Designing a minibinder against an acyl carrier protein

The target is an acyl carrier protein from Nocardiaceae.

Target sequence: MTIDDELRAIVAKTTGLQASDLADEDHVHDHLGLSSLDLIAVYGYFEDKYEISISDSEADEVLTLLQLQQLIQSKAAAGSQC

Starting binder: SERSYEIRFGRYRLRVRDENGKEFEVDLDRFVRTLRILGRGPSSIRYYARRYVRRELPNLSPEDREEIVEYFVERAREYFEEMEELEEEEEEE

Predicted complex (target, then binder):
């Protein structure tokens, strides 16, 4: 399962939406209804799984579902180079 | 001595107001459900609570933040156990 697939499944379960209804341009707070606490939990899951660290300043840059996926993917890819 | 913050409880809510009058509200039901969706157990609650409290109440002392974290952990853990018990009873039918 890719990070994108896994993230979309988590978001769908958290929000009650279907994964097929999630659009890349959906805003994580305004459109998807994820709270700051929801996002902290999501980040912690991926940080633990991929042994990465996502700072609060990096997380603050995320507005859309696509940006969220890209942040996690880029951090996971950078960690795998070691 | 008086605290530099105020905590109010509902069944599913924790509201904290710091000495500057800034208020934060936590939806414990949503939080616990999110952790369960992620496959995280009650042992993870303290980590997430600490991170959230540091982010939302940066002006409080570390000691005050840890007191808030302990309230957060206690309430979330109780709710976590309540939900696990309900799920086990339903599955055993």
């Amino acid at each position: 399962m890719t990070i994108d697939d896994e993230l979309r499944a988590i978001v769908a379960k958290t929000t009650g939406l279907q994964a097929s209804d999630l659009a890349d341009e959906d805003h994580v707070h305004d459109h998807l209804g994820l709270s700051s606490l929801d996002l902290i939990a999501v980040y912690g899951y991926f940080e633990d799984k991929y042994e990465i660290s996502i700072s609060d300043s990096e997380a603050d840059e995320v507005l859309t579902l696509l940006q969220l996926q890209q942040l996690i993917q880029s951090k996971a890819a950078a960690g795998s180079q070691c | 001595s008086e605290r530099s913050y105020e905590i109010r409880f509902g069944r599913y809510r924790l509201r904290v107001r710091d000495e500057n009058g800034k208020e934060f509200e936590v939806d414990l039901d949503r939080f616990v459900r999110t952790l369960r969706i992620l496959g995280r157990g009650p042992s993870s609650i303290r980590y997430y609570a600490r991170r959230y409290v540091r982010r939302e109440l940066p002006n409080l002392s570390p000691e005050d933040r840890e007191e808030i974290v302990e309230y957060f952990v206690e309430r979330a853990r109780e709710y976590f156990e309540e939900m696990e018990e309900l799920e086990e009873e339903e599955e055993e039918e």

Nothing here is measured in a lab: the structures are predicted, and each effect is judged from the computed interface.

Do the binder mutations Leu35→Val and Tyr52→Ile improve, impair or maintain binding? They are predicted to impair it. In the starting design, our reference, Leu35 grazes target Ala41 and Tyr52 rests on target Leu37 and Ile40. The variant cannot be placed reliably. Both new side chains are smaller and β-branched, so either could loosen the fit.

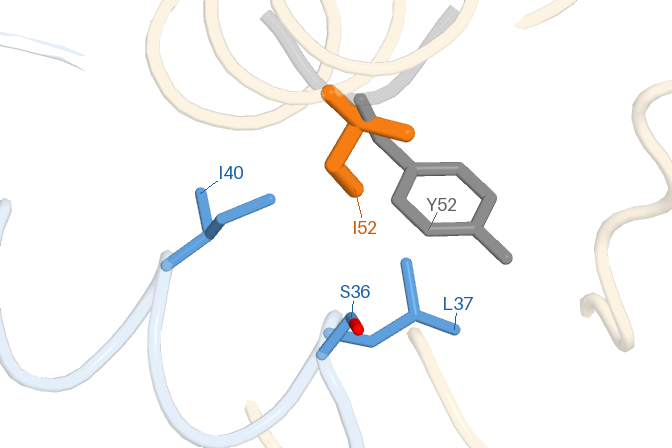
Tyr52→Ile, with the old side chain gray, the new one orange, and target Ser36, Leu37 and Ile40 blue. The close-ups each come from a single predicted structure, whose polar contacts are dashed; only those that persist from model to model count as bonds in the text.

Does binding rise after Arg51→Tyr? No, predicted binding falls. On the binder's second helix, Arg51 forms salt bridges with target Glu47 and Asp56, hydrogen-bonds to the target's Ile54 backbone and leans on its Ile40. Tyrosine yields no dependable complex, plausibly because a neutral ring cannot pair with those acids.

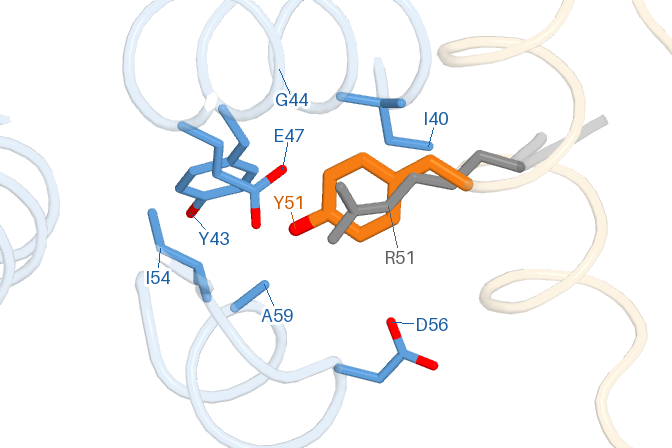
Arg51→Tyr beside target Ile40, Glu47, Ile54 and Asp56.

Is the Ile37→His variant a stronger binder? No, it is modelled as weaker. Ile37, on the binder's first helix, lies against target Lys13 and Thr14. The variant's placement is uncertain, but polar histidine may suit their carbon-rich parts less well.

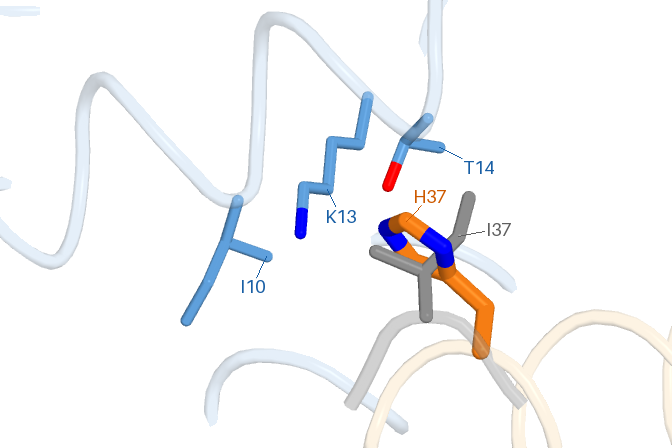
Ile37→His beside target Ile10, Lys13 and Thr14.

Would you expect Tyr52→Phe to improve, impair or maintain binding? It is expected to maintain it, and the reference stays. Phenylalanine still covers target Leu37 and Ile40, suggesting that the hydroxyl is dispensable. Elsewhere, binder Ile37 loses contact with target Thr14.

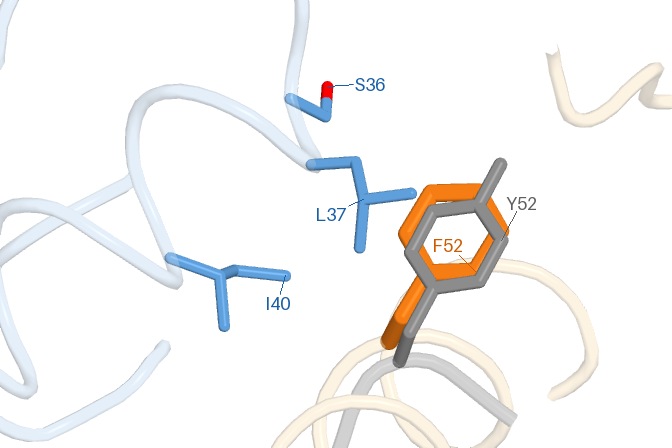
Tyr52→Phe beside target Ser36, Leu37 and Ile40.

Does binding rise with Arg51→Ile and Arg55→Tyr together? No, it falls in the prediction. In the reference, these second-helix arginines pair with target acids, Arg51 with Glu47 and Asp56, and Arg55 with Asp60. No convincing complex emerges without them. Lost charge is a likely cause, though the two effects cannot be separated.

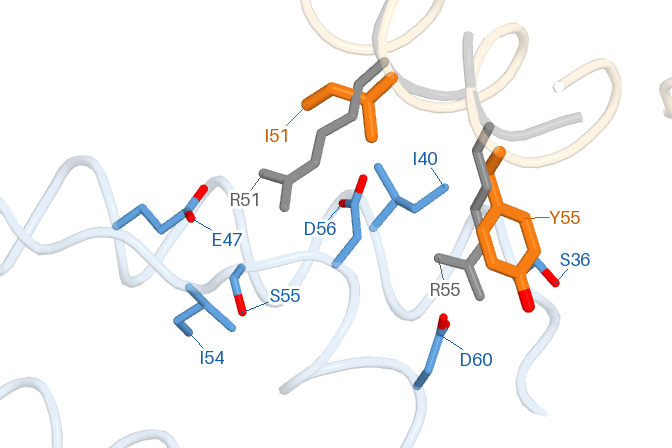
Arg51→Ile and Arg55→Tyr near target Glu47, Asp56 and Asp60.

Does Arg51→Asp make a stronger binder? No, a weaker one is predicted, with no reliable arrangement on the target. Aspartate is short and negative, so it probably meets repulsion from target Glu47 and Asp56 where arginine forms salt bridges.

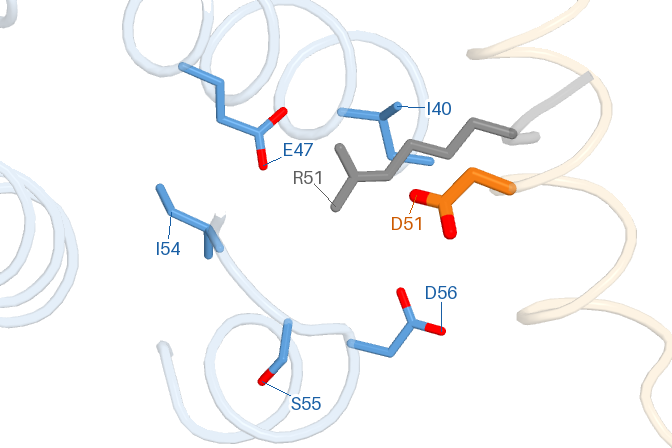
Arg51→Asp near target Ile40, Glu47 and Asp56.

Do Tyr52→Asn and Phe72→Leu improve, impair or maintain binding? The prediction is that they impair it. Binder Tyr52 and the third helix's Phe72 both press on target Leu37. The new contacts are unresolved, but removing both rings may leave that hydrophobic residue poorly covered.

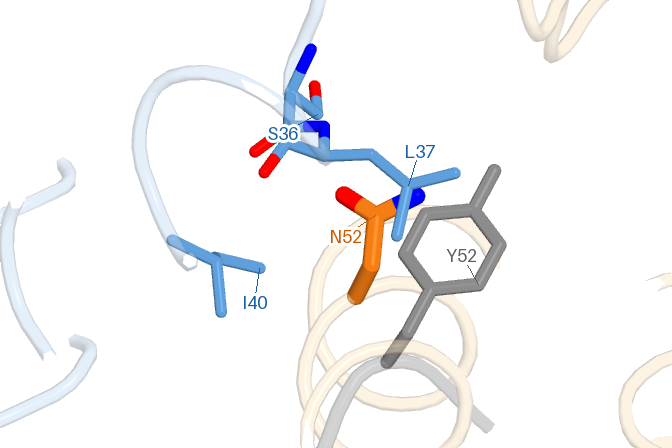
Tyr52→Asn near target Ser36, Leu37 and Ile40.

Does binding rise after Tyr52→Ile alone? No, computed binding falls, even without the first round's accompanying mutation. The binder again lacks a trustworthy placement. Since phenylalanine is tolerated, target Leu37 and Ile40 seem to need a ring's shape as well as hydrophobicity.

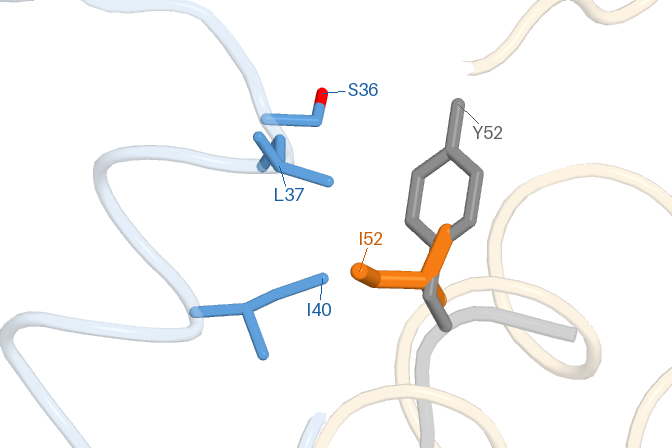
Tyr52→Ile near target Ser36, Leu37 and Ile40.

Is the variant with Tyr47→Thr and Arg51→Trp a stronger binder? No, it is predicted to be weaker. Binder Tyr47 hydrogen-bonds to target Glu47, which Arg51 also engages. The variant's geometry is unclear, but short threonine and neutral tryptophan probably leave that acid without its partners.

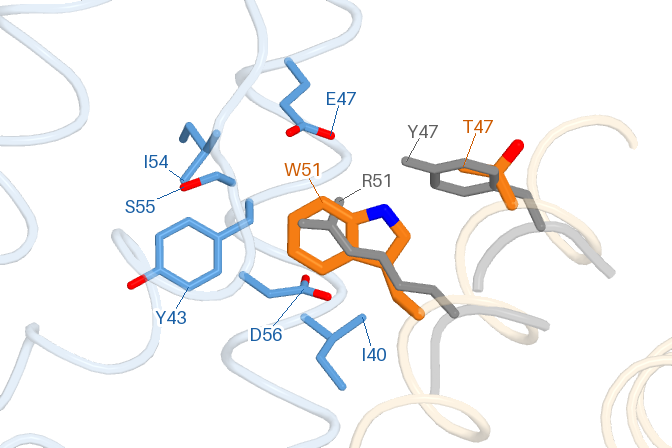
Tyr47→Thr and Arg51→Trp near target Tyr43, Glu47 and Asp56.

Do Ile37→Tyr and Arg40→Ile improve, impair or maintain binding? They improve predicted binding, and this variant becomes the reference. Tyr37 keeps the contact with target Lys13 and meets target Ile10 in place of Thr14. In the binder's loop, position 40 gives up a salt bridge with target Asp48 for a light touch on target Ala41. Added hydrophobic cover may explain the gain, but neither mutation is tested alone.

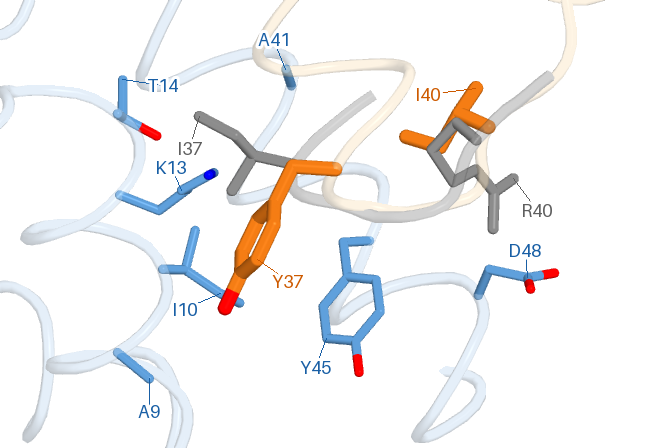
Ile37→Tyr and Arg40→Ile with target Ile10, Lys13, Ala41 and Asp48.

Does binding rise after Tyr48→Phe? Yes, modelled binding rises, and the mutation joins the reference. On the binder's second helix, Tyr48 sits against target Ile40 and Gly44, while Phe48 also reaches target Ala41. This nonpolar patch may accept a ring more readily without its hydroxyl.

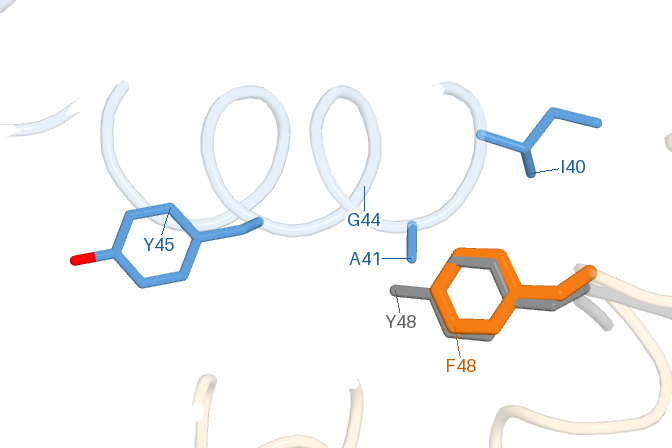
Tyr48→Phe with target Ile40, Ala41 and Gly44.

Does Tyr52→Phe make this reference a stronger binder? No, it is predicted to bind about as well, and is not kept. Either ring contacts target Ser36, Leu37 and Ile40, so the hydroxyl again appears to add little.

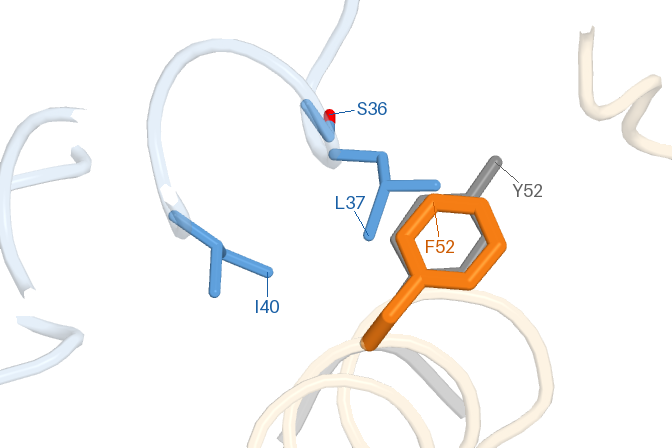
Tyr52→Phe with target Ser36, Leu37 and Ile40.

Do Arg30→Glu and Tyr37→His improve, impair or maintain binding? They are predicted to impair it severely. Binder Arg30, on the first helix, hydrogen-bonds to the target's Gly33 backbone and pairs with its Asp38, while Tyr37 covers target Ile10 and Lys13. No credible complex is found. Charge repulsion and lost packing could both contribute.

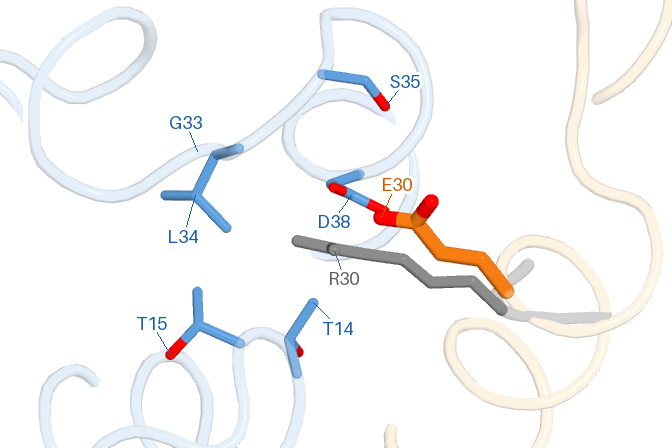
Arg30→Glu, laid onto the earlier design's pose, with target Gly33 and Asp38.

Does binding rise after Arg54→Lys? No, predicted binding stays flat, and the reference keeps arginine. Arg54, on the binder's second helix, forms a salt bridge with target Asp56, whereas lysine makes no lasting contact. The bridge may matter little because binder Arg51 can also serve that acid.

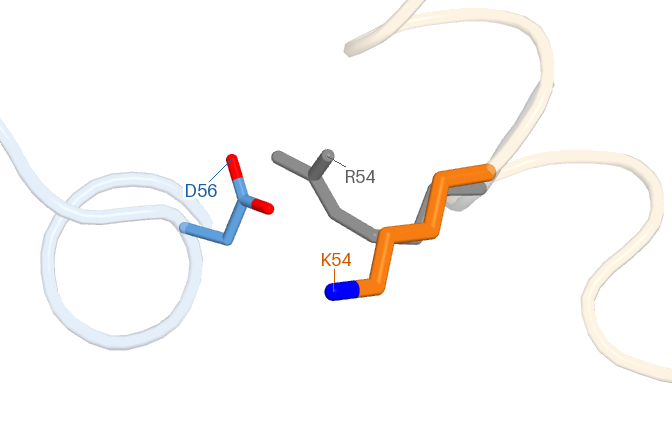
Arg54→Lys with target Asp56.

Is the variant with Thr34→His and Tyr52→Leu a stronger binder? No, it is computed to be far weaker. Binder Thr34 only brushes target Thr14, Asp38 and Ala41. Histidine presses on the first two, hydrogen-bonding to Thr14 and the Asp38 backbone. Leu52 retains target Leu37 and Ile40 but loses Ser36. These contacts do not explain so large a drop, though losing the ring at 52 may contribute.

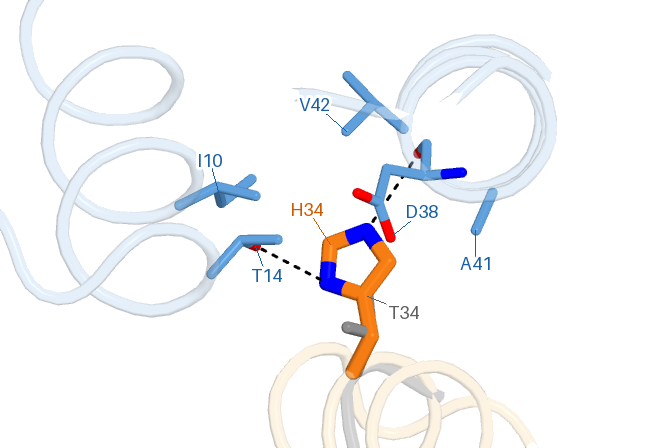
Thr34→His with target Thr14, Asp38 and Ala41.

Does Thr34→Leu improve, impair or maintain binding? It is expected to improve it, and enters the reference. Leucine turns threonine's glancing contacts with target Thr14, Asp38 and Ala41 into close packing. It probably fills the space better, and may also steady the binder's first helix.

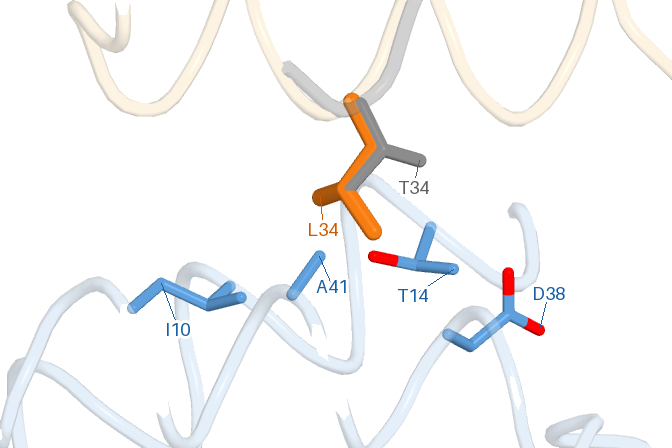
Thr34→Leu beside target Thr14, Asp38 and Ala41.

Does binding rise after Phe31→Val? No, predicted binding falls steeply. Phe31, on the binder's first helix, rests against target Leu37. The variant has no well-defined position on the target, perhaps because valine is too short to supply that contact.

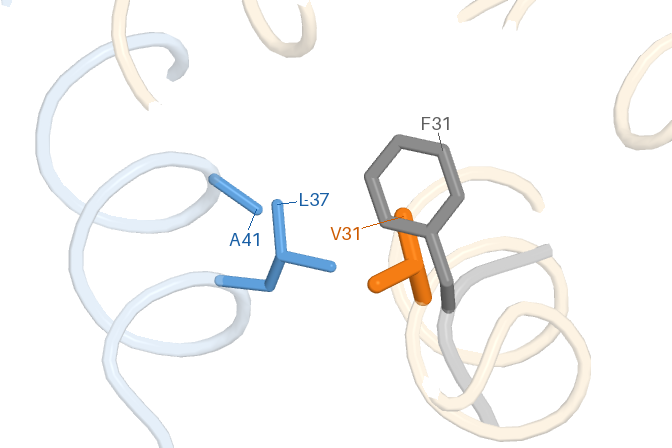
Phe31→Val beside target Leu37 and Ala41.

Do Leu35→Trp and Leu38→Ile make a stronger binder? No, a much weaker one is predicted. In the binder's first helix, Leu35 skims target Ala41, and Leu38 nestles among target Ile10, Ala41 and Tyr45. The new contacts cannot be established. Tryptophan may crowd the interface, isoleucine's branching may spoil the fit, or both.

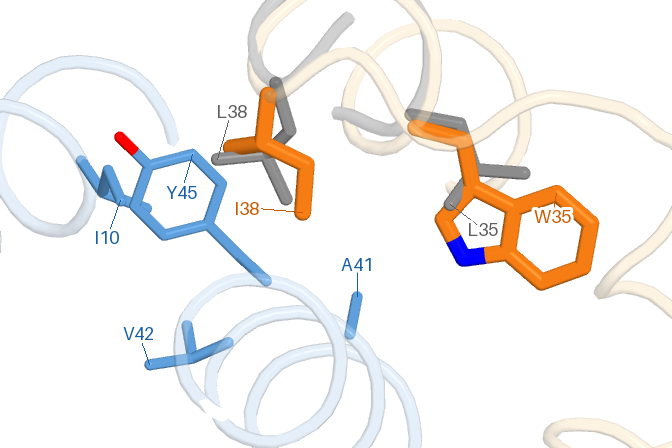
Leu35→Trp and Leu38→Ile beside target Ile10, Ala41 and Tyr45.

Do Asp29→Lys and Tyr52→Phe improve, impair or maintain binding? They improve computed binding, and both are kept. Binder position 29, on the first helix, has no stable target contact before or after. Phe52 holds target Leu37 and Ile40 but leaves Ser36. Elsewhere, binder Glu56 now meets target Ser36, and target Asp56 gains packing from binder Arg55 and a salt bridge from Arg54, also seen in an earlier reference. Tyr52→Phe alone is neutral in earlier rounds, so lysine may help by complementing this acidic target, but it is never tested separately.

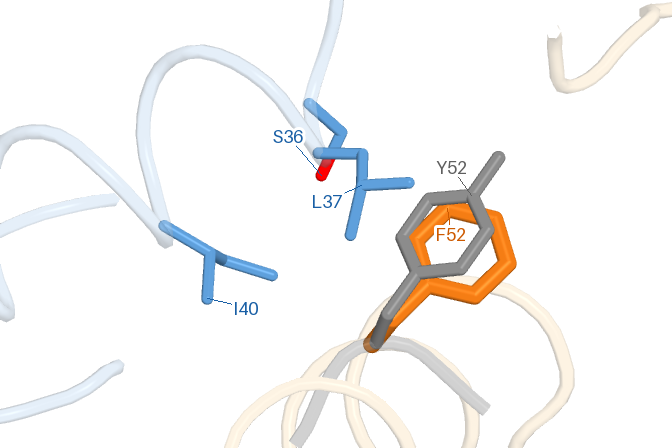
Tyr52→Phe beside target Ser36, Leu37 and Ile40.

That variant is the best design overall, predicted to bind far better than the start and with a confidently modelled interface. It carries Asp29→Lys, Thr34→Leu, Ile37→Tyr, Arg40→Ile, Tyr48→Phe and Tyr52→Phe.

Final binder: SERSYEIRFGRYRLRVRDENGKEFEVDLKRFVRLLRYLGIGPSSIRYFARRFVRRELPNLSPEDREEIVEYFVERAREYFEEMEELEEEEEEE

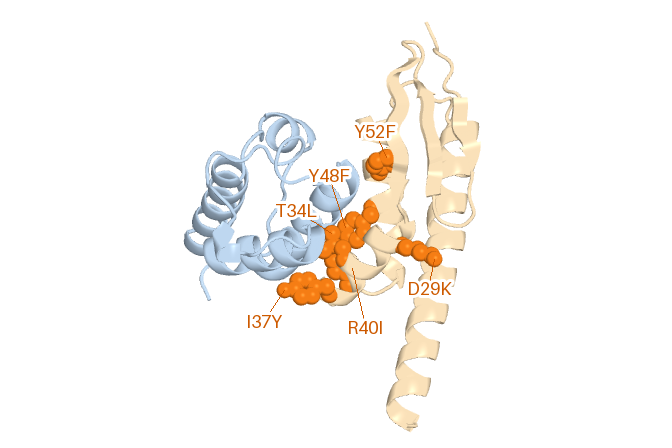
The final complex, with the target pale blue, the binder pale orange and side chains that differ from the start as orange spheres.

Against this target, the predictions favor a hydrophobic face edged with positive charge. Binder rings at 31, 52 and 72 surround target Leu37, and phenylalanine at 48 covers target Ile40, Ala41 and Gly44. Leucines at 34 and 38, tyrosine at 37 and isoleucine at 40 extend the binder's face over target Ile10, Lys13, Thr14 and Tyr45. At the edges, binder Arg30 pairs with target Asp38, Arg51 with target Glu47 and Asp56, and Arg55 with target Asp56 and Asp60, while position 54 tolerates lysine.

The predictions argue against replacing binder Arg51, shrinking Phe31, putting histidine at 37 or giving up the ring at 52. Glutamate at 30, histidine at 34, tryptophan at 35 and isoleucine at 38 also deserve caution, although each appears only alongside another mutation.